# A nanobody at the strand-and-loop surface of a Sphingomonadaceae lipoprotein

The starting design is a 126-residue nanobody (VHH) directed at a lipoprotein from Sphingomonadaceae. All structures and effects on binding described here come from computer prediction, not from laboratory tests.

Target: MRRLMILALMLVSCSPGGRFDATEWKNADFTGRARANMLPDFLQRHRLKGMARAEVVNFLGEPTATDKWDGADMVYVLGNDGTYFPIDNEWLLIDLDQHNRVVSFKQVKD

Starting nanobody: QVQLVESGGGLVQAGGSLRLSCAVSGRTSRIYAVGWFRQAPGKEREFVAGIRWKDGTTYVADSAKGRFTISRDNAKNSVYLQMDSLKPEDTALYYCAALKSLNNDDVEDPDGYAYWGQGTQVTVSS

Predicted complex (target, then binder):
Amino acid sequence: MRRLMILALMLVSCSPGGRFDATEWKNADFTGRARANMLPDFLQRHRLKGMARAEVVNFLGEPTATDKWDGADMVYVLGNDGTYFPIDNEWLLIDLDQHNRVVSFKQVKD
Amino acid sequence: QVQLVESGGGLVQAGGSLRLSCAVSGRTSRIYAVGWFRQAPGKEREFVAGIRWKDGTTYVADSAKGRFTISRDNAKNSVYLQMDSLKPEDTALYYCAALKSLNNDDVEDPDGYAYWGQGTQVTVSS
């Protein structure tokens, strides 16, 4: 007797921390850590360095509107910083080169 | 957002001197460092010298130490490479490039530089 286990196994990925989903990313509640938990899977599945700005927007949506990080070209709030009293946030910072492609990125806590 | 234009290259005899200029324009507030790189035919692009934009800290490759000096004119937003005691092996296309403030990787790594000039040819005859 063969179960439908093959279909379930084909959906299993090698991403143990949490599966990236563009819709869930774009709808994330920033009082939690949904984006921060998805980010490792996104980075494992995609080469962010070298990615065109438009492609980043397709995956991650429009950057967070803020002036907090004047040294970065694109900024994404990831949620709270995971501390016991999470007043501060965690962020993804992205710089673009002259061809509008990602040249560098960092994950930081404010 | 940032443009870099090199000038001052040319033909010079071994032992001679040249001064390269890099005019930096556009949104300079986000520049962390400006570097000079060179590429000879058939070789990889290599770091020559760099200067941190904010405090003027300089970096010079071992191959250029004692011969090349990097400096900056804040009033003109220009970076200079003074090249003395030139040798035929200094023959290359010289580029200036700008490193942005987010990327604080090694100043000597070309892969981290966001903006590049078109280059200026330096030819040292024996």

Residues are numbered sequentially along each chain, without an antibody numbering scheme.

The nanobody sits across several target strands and their adjoining loops. From CDR1, Arg30 forms salt bridges with target Asp73 and Asp95, rests against Gly71 and Ala72, and hydrogen-bonds to the backbone of Asp70 and Gly71. From CDR3, Lys100 also pairs with target Asp73 and bonds to the Leu96 backbone, while Ser101 bonds to the Gly71 backbone.

Binder Leu102 lies against target Leu93, Ile94 and Asp95, with a backbone hydrogen bond to the last, and binder Asn103 meets target Ser104. Further along, the nanobody's Ala114, Tyr115 and framework Trp116 engage the target's Asp97 and Gln98. Each variant is built on and compared with the incumbent, the best design up to that point.

## L99I/L102P/N103L/V107I

Should L99I/L102P/N103L/V107I be made, recognition of the target is predicted to deteriorate. Proline has no amide hydrogen to donate, and Pro102 keeps neither leucine's packing nor its backbone bond to target Asp95. Binder Leu103 takes over the target's Leu93–Asp95 patch and Ser101 gains a hydrogen bond to Asp95, but this apparently does not compensate. Binder positions 99 and 107 make no lasting contact before or after.

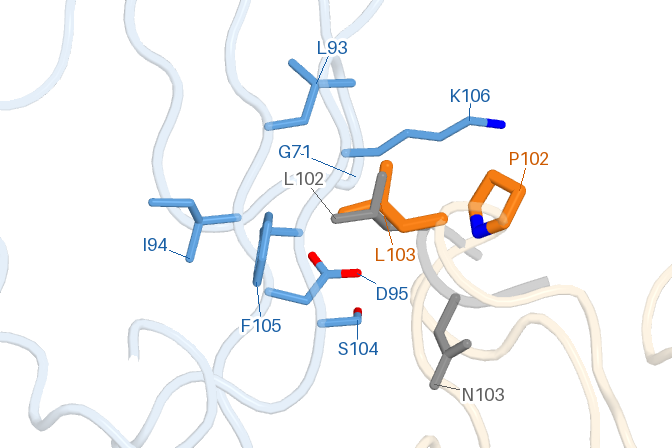
N103L and L102P near target Leu93, Ile94 and Asp95, with old side chains gray, new ones orange and target residues blue. Each close-up shows one of several predicted models, with close polar atoms joined by dashes; the text goes by what most predictions agree on, which may be fewer bonds.

## R30M/N104R/G112A/A114H

The R30M/N104R/G112A/A114H variant is expected to bind far more weakly than the incumbent. It has no reliable docked position, so only the original contacts offer clues. Uncharged methionine cannot reproduce Arg30's salt bridges to target Asp73 and Asp95, and histidine may crowd the spot where Ala114 meets target Asp97.

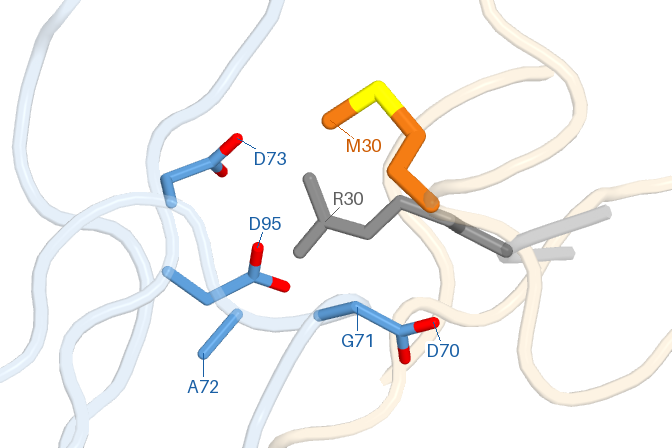
R30M beside target Gly71, Asp73 and Asp95.

## L102N/Y115K

The predicted effect of L102N/Y115K on binding is strongly negative, and the binder's placement becomes uncertain. Polar asparagine is probably a poor partner for target Leu93 and Ile94, while flexible lysine lacks the flat ring that Tyr115 offers target Gln98.

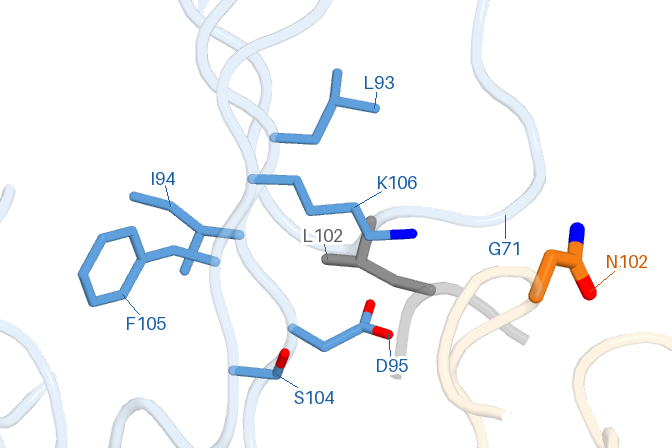
L102N, overlaid on the earlier design's pose, near target Leu93, Ile94 and Asp95.

## R30S/Y115R

Carrying R30S/Y115R, the binder forms a modelled interaction far weaker than the incumbent's. No convincing arrangement emerges. Serine has neither the reach nor the charge to pair with target Asp73 and Asp95, and the arginine introduced at 115 replaces a residue that serves a different site, target Gln98.

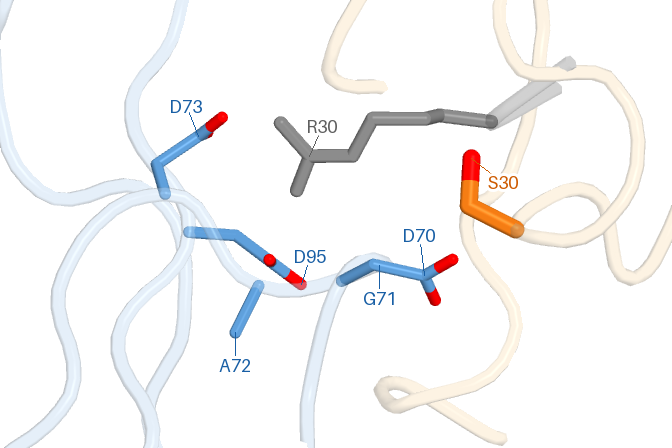
R30S with target Asp70, Gly71, Asp73 and Asp95.

## L102F/N103Y/A114N/Y115G

With L102F/N103Y/A114N/Y115G, computed recognition falls sharply, and the complex is poorly defined. Adjacent aromatic rings at 102 and 103 may be too bulky for the target strands. At the other end of CDR3, glycine removes the side chain that rests on target Gln98.

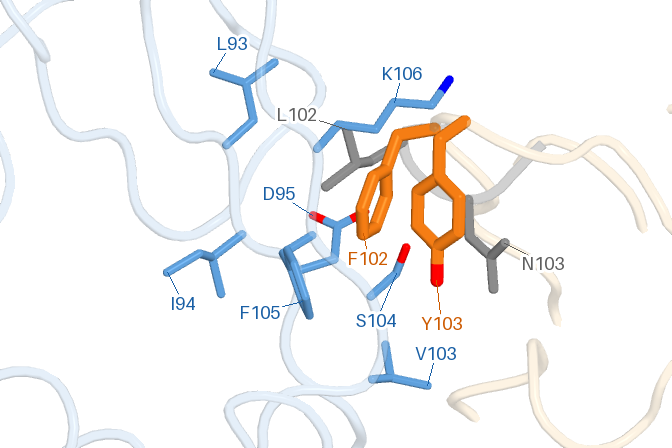
L102F and N103Y, superposed on the earlier design's pose, near target Leu93, Asp95 and Ser104.

## N103S/N104R

The N103S/N104R variant is predicted to bind more strongly than the incumbent. The new side chains do not directly explain this: Ser103 only grazes target Ser104, and Arg104 brings a positive charge close to the likewise positive target Lys106.

The gains appear nearby. Binder Leu102 adds a backbone hydrogen bond to target Ser104, and binder Asp105 forms a salt bridge with Lys106. A smaller residue at 103 may let the loop settle differently, although the two substitutions cannot be separated. Both are carried forward.

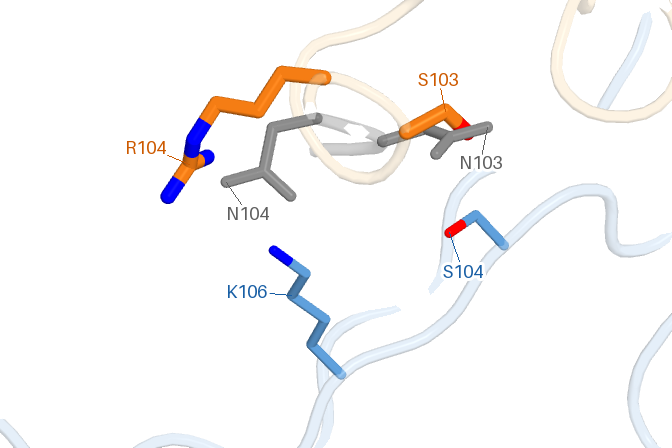
N103S and N104R beside target Ser104 and Lys106.

## S103L/V107I

The computed effect of S103L/V107I on binding is strongly negative. Leu103 spreads over target Leu93–Asp95 and Ser104–Lys106, yet the binder's Leu102 loses its bond to target Ser104 and its Asp105 loses the salt bridge. Ile107 stays clear of the target, as valine does. The extra packing seems to come at the cost of the neighbors' polar interactions.

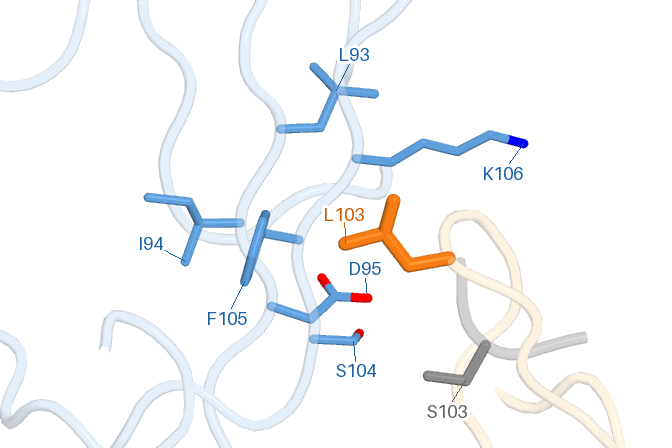
S103L, with the old binder laid onto the new pose, near target Leu93–Asp95 and Ser104–Lys106.

## R30Y/R104F/D105S/Y113F

Carrying R30Y/R104F/D105S/Y113F, the nanobody is expected to hold the target far less firmly than the incumbent does. Its orientation is unresolved. Phe104 removes a like charge near target Lys106, but Ser105 gives up the opposite charge that pairs with it, and Tyr30 cannot form salt bridges with the target aspartates.

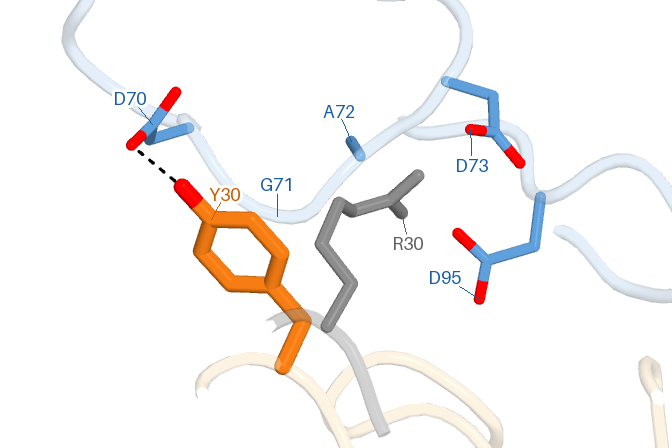
R30Y near target Ala72, Asp73 and Asp95.

## R27K/S101P/S103A/G112N

Should R27K/S101P/S103A/G112N be made, predicted recognition improves greatly. Where Gly112 merely brushes target Val103, Asn112 hydrogen-bonds to target Lys49, its amide being a suitable acceptor for the lysine's ammonium group. The backbone of binder Asp111 bonds to Lys49 too, although Leu102 loses its backbone bond to target Ser104.

Pro101 and Ala103 touch the target only lightly, and Lys27 has no persistent contact. The new attachment at Lys49 is a plausible source of the gain, as is stiffening of the loop by proline, but neither is isolated. This variant becomes the incumbent, with all four substitutions.

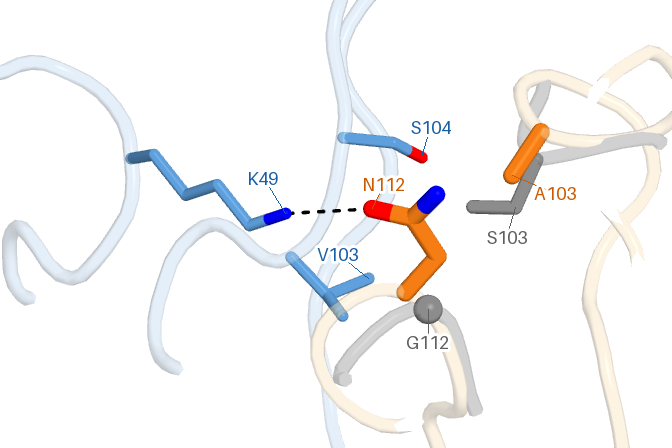
G112N and S103A with target Lys49, Val103 and Ser104.

## K100L/L102T/D111L/Y113L

The K100L/L102T/D111L/Y113L variant is expected to show much weaker binding than the incumbent. No dependable binding mode is found. Leu100 cannot maintain lysine's salt bridge to target Asp73, and Thr102 offers less nonpolar surface to target Leu93 and Ile94. Binder Asp111 reaches target Lys49 through its backbone, so the cost of replacing its side chain is unclear.

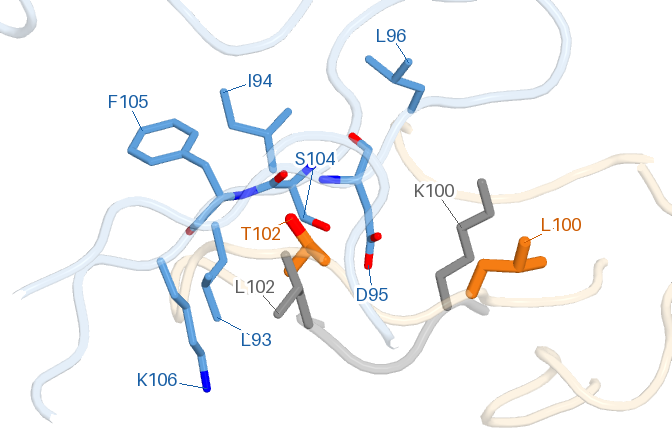
L102T and K100L, laid onto the earlier design's pose, near target Leu93–Leu96.

## L102F/Y115L

The modelled effect of L102F/Y115L on binding is strongly negative. Phe102 keeps the backbone bond to target Asp95 but trades contact with Ile94 and Ser104 for Ala72 and Lys106. Leu115 still lies against target Gln98. Meanwhile, binder Asp105 and Asp111 lose their links to target Lys106 and Lys49, suggesting that the altered shapes shift CDR3 even though both new residues remain hydrophobic.

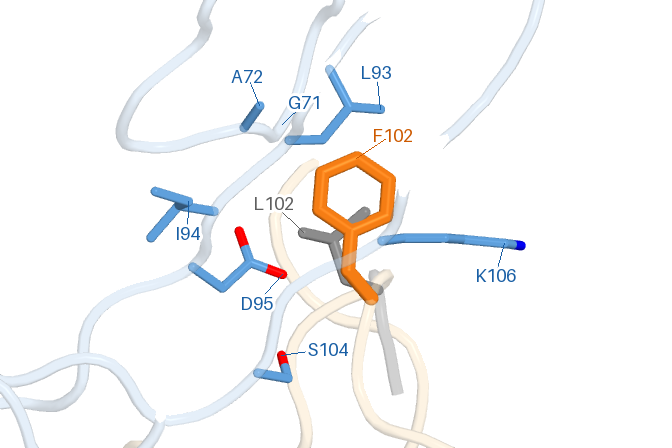
L102F among target Ala72, Leu93, Asp95 and Lys106.

## P101L/D105N/Y113V/A114T

Carrying P101L/D105N/Y113V/A114T, the binder makes a predicted interaction far weaker than the incumbent's, with no settled geometry. Asn105 preserves aspartate's shape but not its charge attraction to target Lys106. Leu101 releases proline's backbone restraint, and the branched Thr114 may fit poorly beside target Asp97.

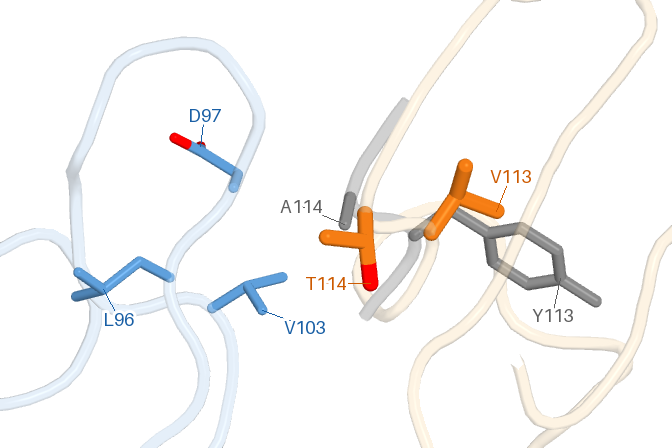
A114T and Y113V near target Leu96, Asp97 and Val103.

## D105I/Y113F

With D105I/Y113F, recognition is expected to deteriorate markedly. Ile105 forfeits the salt bridge to target Lys106 and finds no stable contact in return. Phe113 skims target Val103 just as tyrosine does, while binder Asp111 loses its backbone bond to target Lys49. The missing charge pair is the most direct explanation, though the tyrosine hydroxyl could also matter.

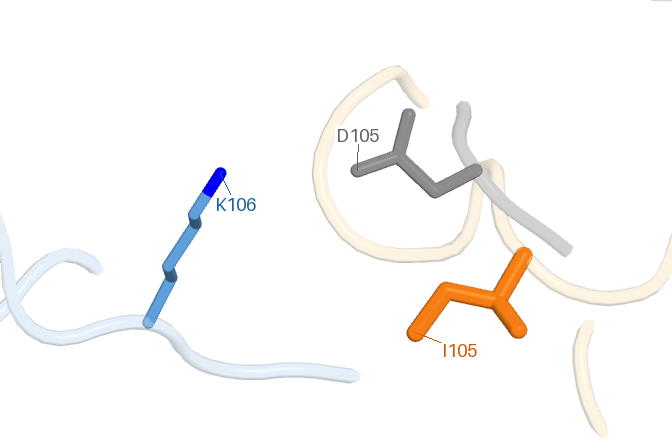
D105I beside target Lys106.

## P101A/L102Q/A103T/A114S

The P101A/L102Q/A103T/A114S variant is computed to bind far more weakly than the incumbent, and it cannot be placed with confidence. Gln102 puts a polar amide where leucine covers target Leu93 and Ile94. Thr103 adds bulk beside target Ser104, and Ala101 may loosen the loop.

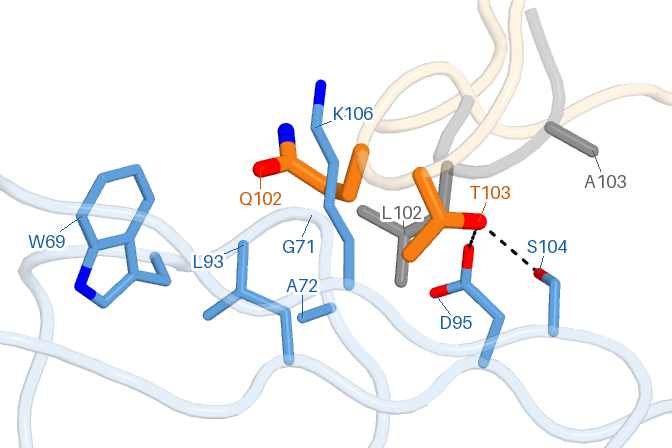
L102Q and A103T near target Trp69, Leu93, Asp95 and Ser104.

## L102V/D105P/D111S/Y115F

The expected effect of L102V/D105P/D111S/Y115F on binding is strongly negative. The docked structure is doubtful. Valine is hydrophobic but may be too short to fill leucine's place on target Leu93–Asp95, and Pro105 both removes the partner of target Lys106 and constrains the backbone. Amid these changes, the mild Y115F cannot be judged.

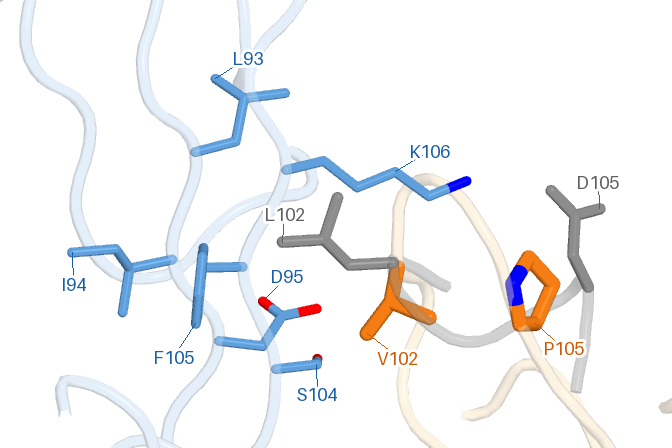
L102V and D105P, overlaid on the earlier design's pose, near target Leu93, Asp95 and Lys106.

## R30F/K100N/N112E/Y115Q

Carrying R30F/K100N/N112E/Y115Q, the binder forms a computed interaction much weaker than the incumbent's, without a trustworthy fit. Both positive side chains facing target Asp73 are gone, which probably leaves that acidic patch uncompensated. Glu112 could in principle pair with target Lys49, but nothing here shows that it does.

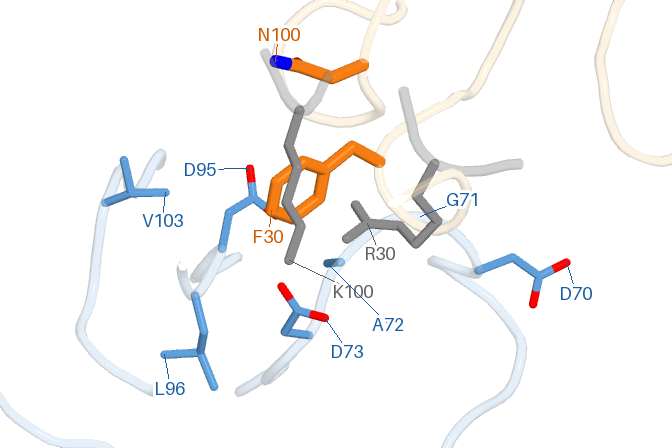
R30F and K100N with target Asp73, Asp95 and Leu96.

## A103N/Y115N

Should A103N/Y115N be made, predicted recognition declines steeply. Asn115 makes only glancing contact with target Gln98, where tyrosine packs against it. Asn103 presses more fully on target Ser104 than alanine does, but the salt bridge between binder Asp105 and target Lys106 disappears. That bridge is also absent from the starting design, which has Asn103, hinting that it depends on a small residue here.

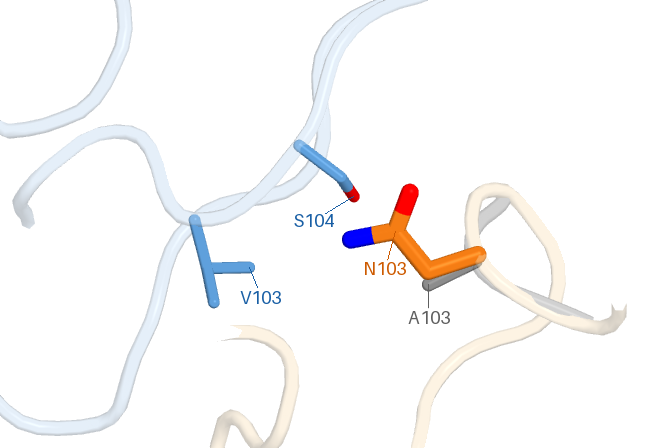
A103N beside target Val103 and Ser104.

## What the target wants from a binder

The best design overall carries R27K/S101P/N103A/N104R/G112N relative to the start. Its predicted binding is far better, and its interface is modelled with confidence.

Final nanobody: QVQLVESGGGLVQAGGSLRLSCAVSGKTSRIYAVGWFRQAPGKEREFVAGIRWKDGTTYVADSAKGRFTISRDNAKNSVYLQMDSLKPEDTALYYCAALKPLARDDVEDPDNYAYWGQGTQVTVSS

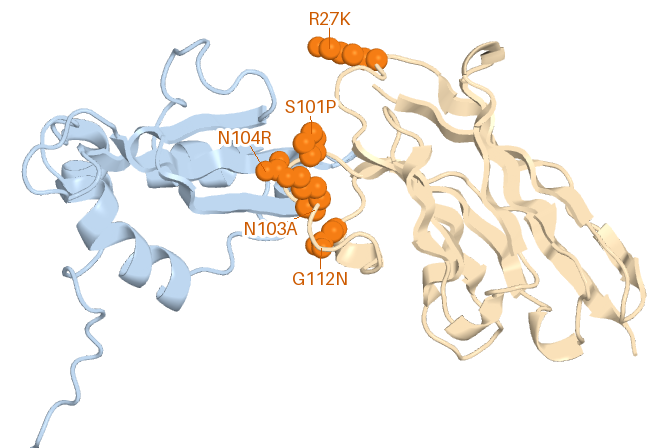
The whole final complex, with the target pale blue, the binder pale orange and side chains that differ from the start as orange spheres.

Because every variant combines substitutions, preferences at single positions remain inferences. The predictions favor complementary charges: long, positive side chains at binder positions 30 and 100 for the acidic patch of target Asp73 and Asp95, and aspartate at 105 for target Lys106. They also favor a hydrogen-bond partner for target Lys49, supplied by Asn112 with help from the Asp111 backbone.

Between these polar sites, leucine at binder position 102 best suits target Leu93–Asp95, combining nonpolar packing with a backbone bond. Its preferred neighbors are proline at 101 and a small residue, alanine or serine, at 103. Near target Asp97 and Gln98, the predictions favor a compact Ala114 and an aromatic Tyr115, alongside the backbone bond from Trp116.

The changes to avoid are neutralizing the salt bridges, making position 102 polar, shorter or bulkier, enlarging 103 and stripping the ring from 115. On this surface, added packing appears worthwhile only if the surrounding charge pairs and backbone bonds survive.